Biochemist: The target is a metallopeptidase family protein from Eubacteriales: MVTFEECAQMLDEIADSMPQELFRDLNGGMSLEPQAKLHPQSVRGELFILGEYVRNSIGNSIVFYYGSIMKVYGRLPNDRLYNELEKIMHHEVKHHNEHLSGCDDLGICDDEQIVSYLKSNGING

The starting design is a 94-residue minibinder: MNDSDFFMLVVKVMAKKVEDKKLFALLYAIQWDVGYDAYDEAVGNGESDEDIALAILDATFDAVFKEIGEDEEIEEIGEEVREGIKERVEELQQ

Folding the sequences together gives this model.
């Protein structure tokens, strides 16, 4: 099984390989927490939160849960775990970039709101 | 290359060619919504590495155009990214 330190190293490598513009204004940074976190809608203790994008008055941050990751993916070979960690990272970074685009804050991720957003932000290439 | 490798290839080219930071963030977010399905379809059709990467890009820009109609400036950006992808895939195959 991948250790906490090995998992943290994999996440660091993944983030380092991504265009750094994707992390613009992520002022709360990224962290790996040792515990598992259950989804609020988990009925049987089987739906785990693997990562989350947190926005609060202190800042914007991405949190990963080592305990959750190991419960869901802990049996995978390291190369397969790395691929799943990439997907988790992309999912949380997607939320941050929705925020950066103004989509999340204005509710403009639906069809008509995307059009209005692009025009009002003067998208010219 | 796996799905994440192709996804990131396209993202890295967009990062170089798309200067507007808000547009880049939006394209990345939209790509996440549509890109993996485009990957799965292209792989299922037996397409080349170049065509797989282009399918991901095309799905992303098609989603934008479907919502807002044709936009000449965004179309030109899409063509620049498209050429960048072809160059990058060619480099990786050498």
């Amino acid at each position: 099984m991948v250790t906490f330190e090995e998992c943290a190293q994999m996440l660091d490598e993944i983030a380092d390989s991504m265009p750094q513009e994707l992390f613009r204004d992520l002022n709360g940074g990224m962290s790996l927490e040792p515990q598992a976190k259950l989804h609020p809608q988990s009925v049987r203790g089987e739906l785990f939160i693997l990562g989350e994008y947190v926005r609060n008055s202190i800042g914007n941050s991405i949190v990963f849960y080592y305990g959750s990751i190991m419960k869901v993916y802990g049996r995978l070979p390291n190369d397969r775990l790395y691929n799943e960690l990439e997907k988790i990272m992309h999912h949380e970074v997607k939320h941050h970039n929705e925020h950066l685009s103004g989509c999340d804050d204005l509710g403009i991720c639906d069809d008509e709101q995307i059009v209005s957003y692009l025009k009002s932000n003067g998208i010219n290439g | 290359m796996n799905d994440s490798d192709f996804f990131m290839l396209v993202v890295k080219v967009m990062a170089k060619k798309v200067e507007d930071k808000k547009l880049f963030a939006l394209l990345y977010a939209i790509q996440w919504d549509v890109g993996y399905d485009a990957y799965d379809e292209a792989v299922g059709n037996g397409e080349s590495d170049e065509d797989i990467a282009l399918a991901i890009l095309d799905a992303t820009f098609d989603a934008v155009f479907k919502e807002i109609g044709e936009d000449e400036e965004i179309e030109e950006i899409g063509e620049e990214v498209r050429e960048g992808i072809k160059e990058r895939v060619e480099e990786l195959q050498q």

Where do they meet?

Structural biologist: Binder helix 1 lies against target M18, P19, E86 and H90, while helix 2 covers target E21, L22 and the helical stretch from H90 to S101. Helices 3 and 4 reach toward the target's C-terminus. All structures and binding effects here are computed predictions, not measurements.

Biochemist: With D20I/F24L, does the binder become less sticky toward the target?

Structural biologist: Yes, it is predicted to be far less sticky, so the start remains our baseline. Binder F24 rests against target E21 and L22, whereas binder D20 only grazes target I123. Losing the aromatic ring is a plausible cause, but the mutations come together and the candidate cannot be placed reliably.

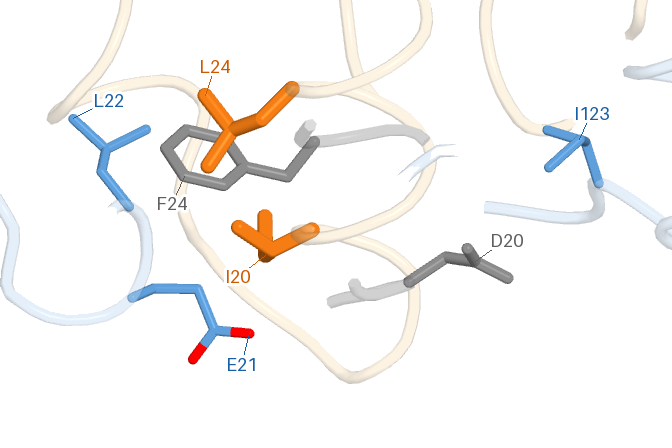
D20I/F24L laid onto the earlier pose near target E21, L22 and I123, with old side chains gray, new ones orange and target residues blue. Here and below, any dashes link polar atoms that lie close in one sampled model; the text goes by what most predictions agree on, which may be fewer bonds.

Biochemist: Does K21Y/E67K gain or lose affinity compared with the baseline?

Structural biologist: It gains predicted affinity and becomes the baseline. Binder position 21 contacts target R24 before and after. Binder E67 sits near a like charge, target D111, while K67 forms a salt bridge with target D105. Reversing the charge probably suits this acidic patch, though neither mutation is tested alone. The pose also shifts, and binder K22 and L26 leave target Y117.

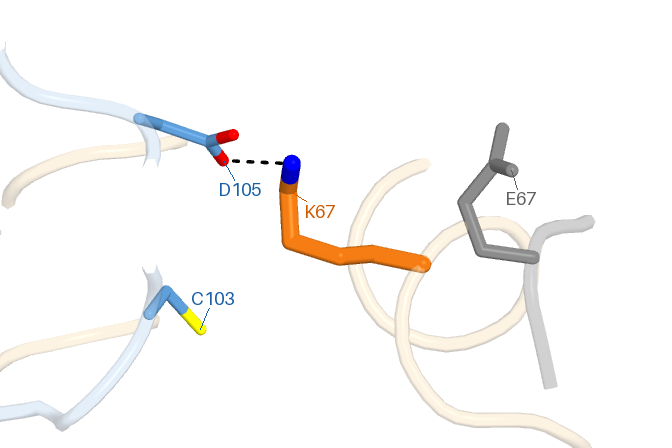
E67K near target C103 and D105, with the old binder laid onto the new pose.

Biochemist: Would A29E be worth keeping for binding?

Structural biologist: No, predicted binding declines sharply. Binder A29 lightly touches target K94 and E98, and with glutamate no dependable pose emerges. A longer, acidic side chain may crowd the site or repel E98.

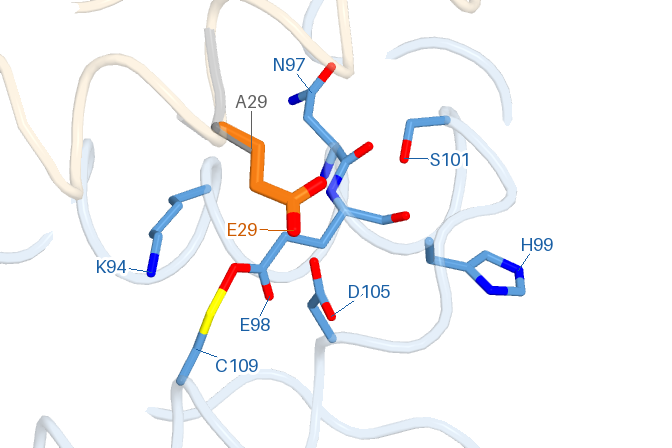
A29E laid onto the earlier pose near target K94, N97 and E98.

Biochemist: Does K67N make it bind better?

Structural biologist: No, it is expected to bind worse, so K67 stays. The salt bridge to target D105 disappears, the pose shifts, and asparagine merely brushes target D111. That suggests positive charge is useful here.

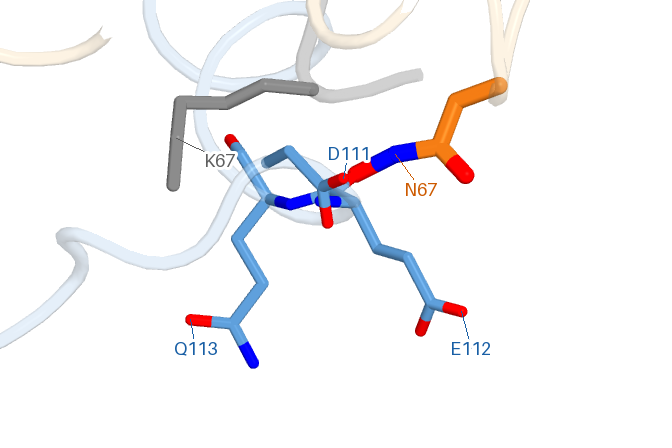
K67N near target D111, E112 and Q113, with the old binder laid onto the new pose.

Biochemist: Does S4N leave the binder less sticky?

Structural biologist: No, it is predicted to be stickier, and N4 joins the baseline. Serine scarcely reaches target E86 and K87, while asparagine lies against both and hydrogen-bonds to E86. The longer polar side chain seems to close the gap.

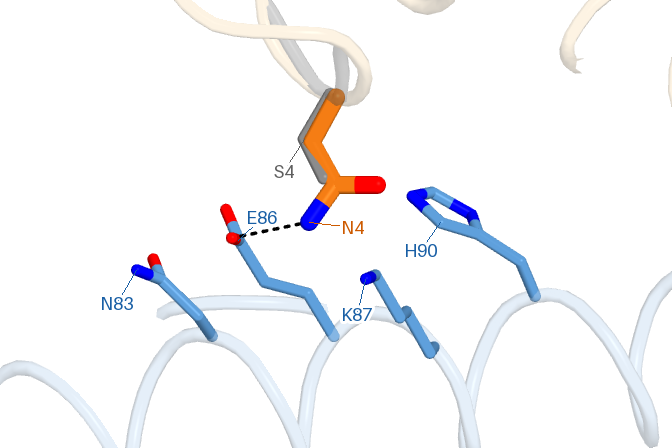
S4N near target N83, E86 and K87, with the old binder laid onto the new pose.

Biochemist: Does the F24L/Y28E candidate gain or lose affinity?

Structural biologist: It loses a great deal of predicted affinity and is dropped. In the baseline, binder F24 covers target E21 and L22, and binder Y28 nestles among target L22, V93, K94 and N97, hydrogen-bonding to H90. The candidate has no trustworthy pose. Removing both rings and putting a charge among nonpolar groups probably disrupts the core, though I cannot divide the blame.

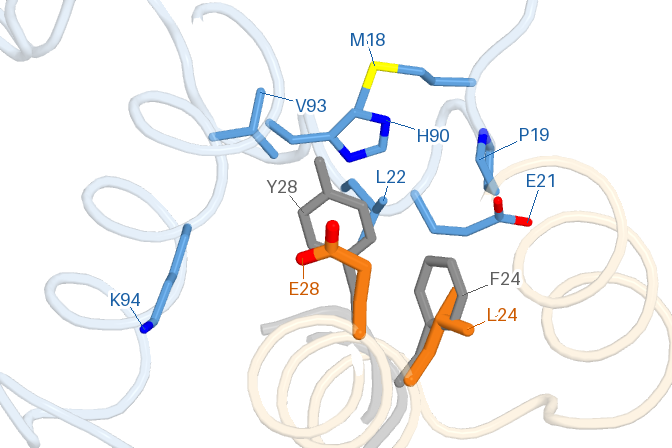
F24L/Y28E with target E21, L22, H90, V93 and K94.

Biochemist: Would F7H be worth adopting?

Structural biologist: Not especially; computed binding barely changes, so F7 stays. Phenylalanine leans on target H90, while histidine makes no lasting contact. That packing appears dispensable.

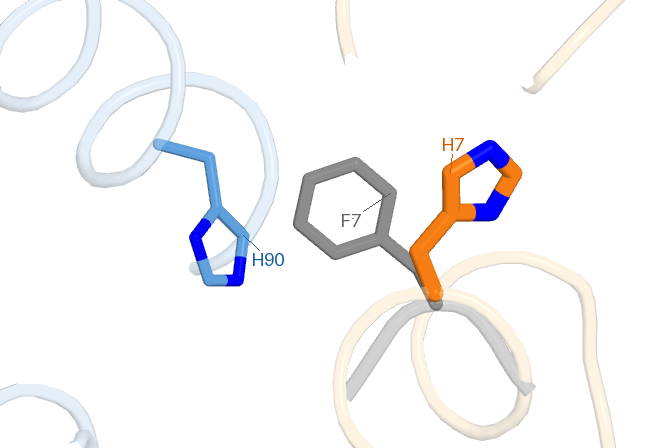
F7H with target H90.

Biochemist: Does W32V improve binding?

Structural biologist: Yes, predicted binding goes up, making this the new baseline. Tryptophan contacts target H90, H91 and K94, and valine gives up H91. Meanwhile, new packing appears between binder F24 and target P19, binder Y28 and target H90, and binder Y36 and target K87. The smaller side chain may let helix 2 settle more closely.

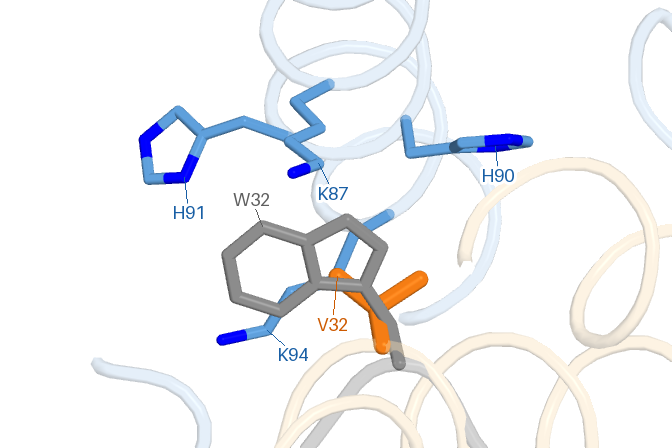
W32V with target K87, H90, H91 and K94.

Biochemist: Is the binder less sticky with I68L?

Structural biologist: No, it is modelled as about equally sticky, and I68 remains. Isoleucine only skims target I114 and L118, and leucine holds no steady contact, so there seems little to lose.

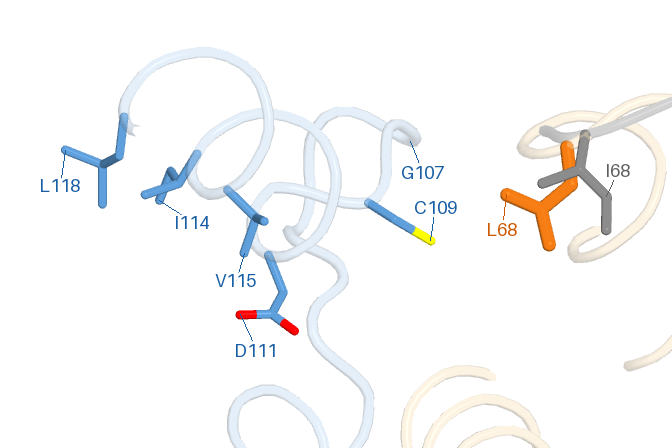
I68L with target I114, V115 and L118.

Biochemist: Does Y21V gain or lose affinity?

Structural biologist: Neither; predicted affinity is conserved, and the baseline keeps Y21. Tyrosine lies along target R24, which valine hardly reaches. Either the ring contributes little, or new contacts elsewhere, such as binder M8 against target H90, compensate.

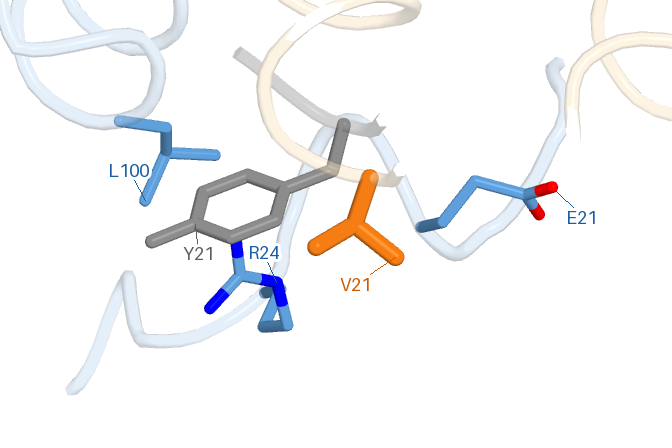
Y21V with target E21, R24 and L100.

Biochemist: Is A29S worth keeping?

Structural biologist: Not especially; predicted binding hardly moves, so A29 stays. Serine retains the glancing contacts with target K94 and E98 and also brushes N97. Compared with glutamate, a small, uncharged side chain seems easy to accommodate.

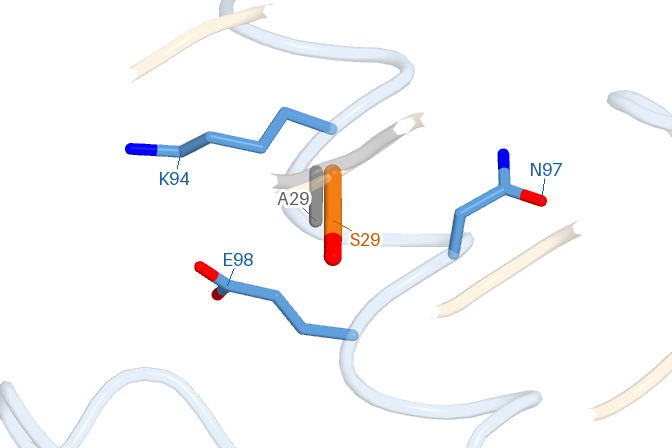
A29S with target K94, N97 and E98.

Biochemist: Does the A25S candidate bind better?

Structural biologist: No, computed binding stays about the same, and A25 is retained. Alanine sits against target N97 and S101. Serine adds contact with target L100 and a hydrogen bond to N97, which may only repay the cost of stripping water from its hydroxyl.

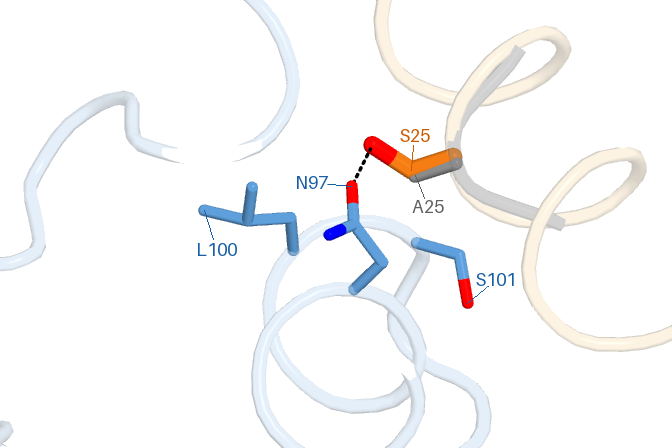
A25S with target N97, L100 and S101.

Biochemist: Does I74L make the binder less sticky?

Structural biologist: No, it is predicted to be about as sticky, and the baseline stands. In the current pose, neither side chain at this helix 4 position engages the target consistently.

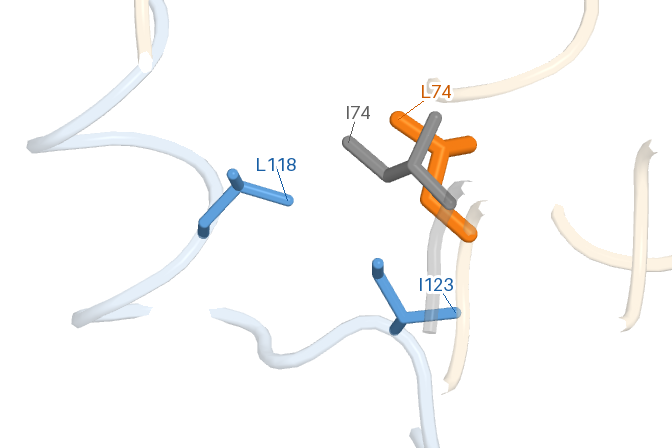
I74L with target L118 and I123.

Biochemist: Is affinity gained or lost with E73D?

Structural biologist: Neither; expected affinity holds, and E73 stays. The mutation shortens a helix 4 side chain while preserving its charge, and neither version keeps in contact with the target.

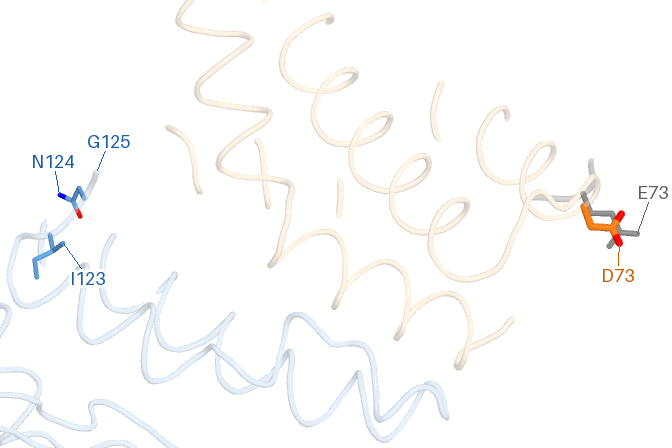
E73D with target I123, N124 and G125.

Biochemist: Would Y28Q be worth carrying forward?

Structural biologist: No, predicted binding declines. Tyrosine fits against target L22, H90, V93, K94 and N97 and hydrogen-bonds to H90, but glutamine retains only L22. The pose shifts and contacts form elsewhere, including binder A29 against target E98, yet these apparently cannot replace the broad ring and its hydroxyl.

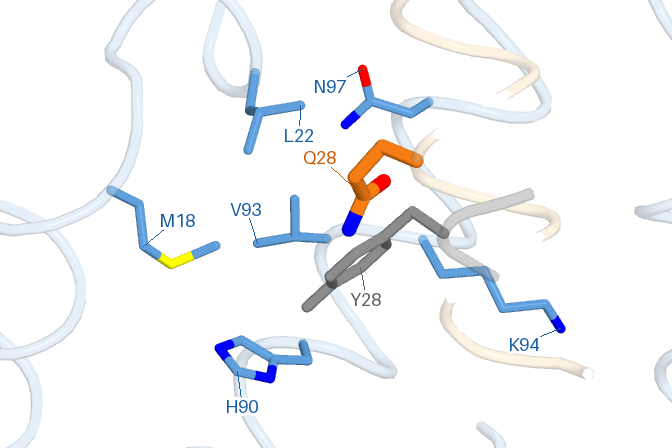
Y28Q with target L22, H90, V93, K94 and N97.

Biochemist: Does Y21N strengthen binding?

Structural biologist: No, modelled binding is about the same, so Y21 remains. Asparagine meets target R24 as tyrosine does, suggesting that this contact needs no aromatic ring.

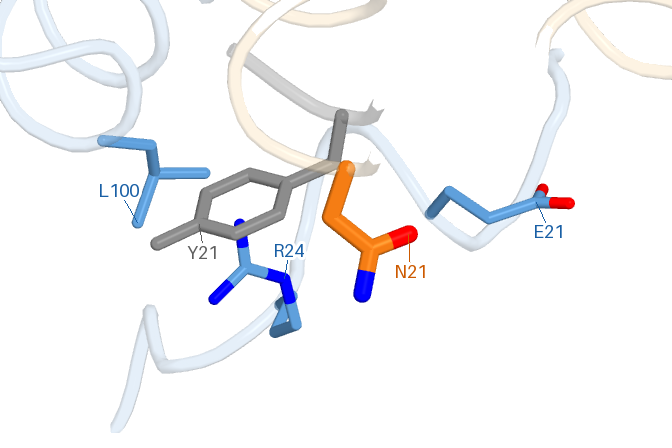
Y21N with target E21, R24 and L100.

Biochemist: With N4D/Y28L, does the binder become less sticky?

Structural biologist: Yes, far less sticky in the prediction, so neither mutation is kept. Binder N4 hydrogen-bonds to target E86 and the backbone of N83, whereas aspartate sets a negative charge beside E86. Binder L28 touches target E21, L22 and N97 but loses tyrosine's hold on H90, V93 and K94. The pose shifts, breaking binder N2's hydrogen bond to target N83 and binder D3's salt bridge with target K87. Repulsion and lost packing may both contribute.

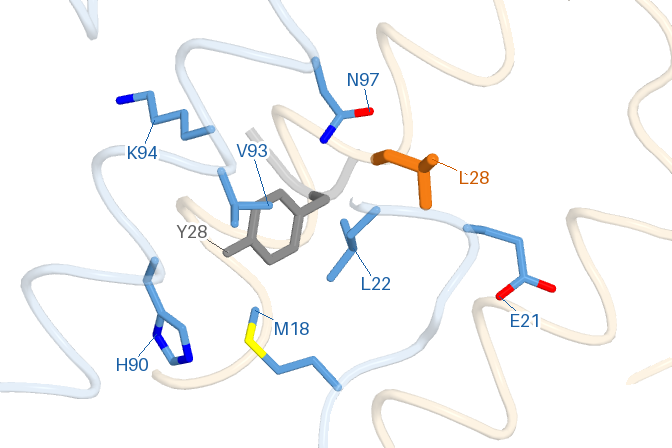
Y28L with target E21, L22, H90, V93, K94 and N97.

Biochemist: Does Y21Q gain or lose affinity?

Structural biologist: Neither; predicted affinity is conserved, and the baseline is unchanged. Glutamine preserves the contact with target R24, although binder F24 slips off target P19. Binder position 21 again looks tolerant.

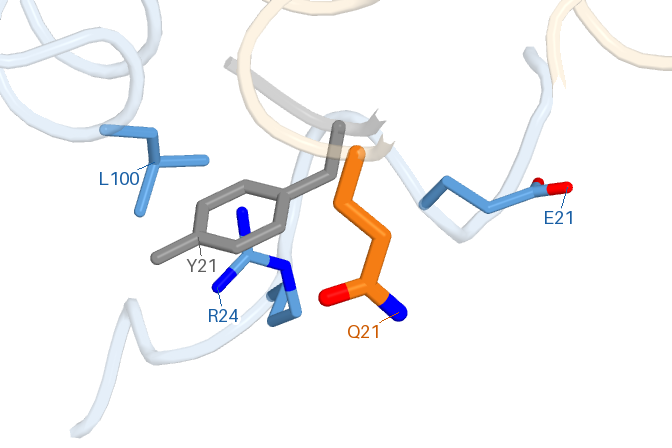
Y21Q with target E21, R24 and L100.

Biochemist: Which design is best overall?

Structural biologist: The one carrying S4N/K21Y/W32V/E67K, which has a confidently modelled interface and is predicted to bind far better than the start: MNDNDFFMLVVKVMAKKVEDYKLFALLYAIQVDVGYDAYDEAVGNGESDEDIALAILDATFDAVFKKIGEDEEIEEIGEEVREGIKERVEELQQ

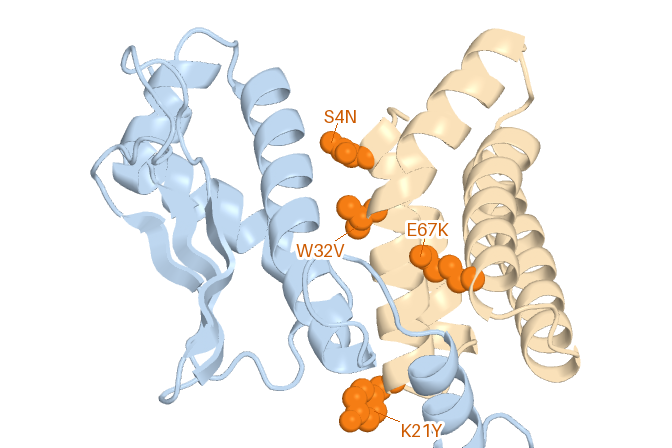
The final complex, with the target pale blue, the binder pale orange and side chains that differ from the start as orange spheres.

Biochemist: What does this target want from a binder?

Structural biologist: The predictions favor an aromatic core on helix 2. Binder Y28 spans target L22 and the helix bearing H90, while binder F24 covers target P19, E21 and L22, though F24 is only tested alongside other mutations. Around that core they favor compact side chains: alanine or serine at binder positions 25 and 29, and valine over tryptophan at 32.

On helix 1, they favor a neutral amide at position 4 to hydrogen-bond with target N83 and E86. Binder M8, V11, K12 and A15 cover the target's S17 to P19 stretch, but their preferences are untested. Lysine is favored at binder position 67, perhaps for the nearby acidic patch, although its salt bridge is not a steady feature of the final model. Binder position 21 accepts varied side chains, and 7, 68, 73 and 74 tolerate the substitutions tried.

The predictions argue against removing the core rings, and against acidic side chains facing the target's carboxylates, most clearly at binder position 29 and probably also at 4 and 67.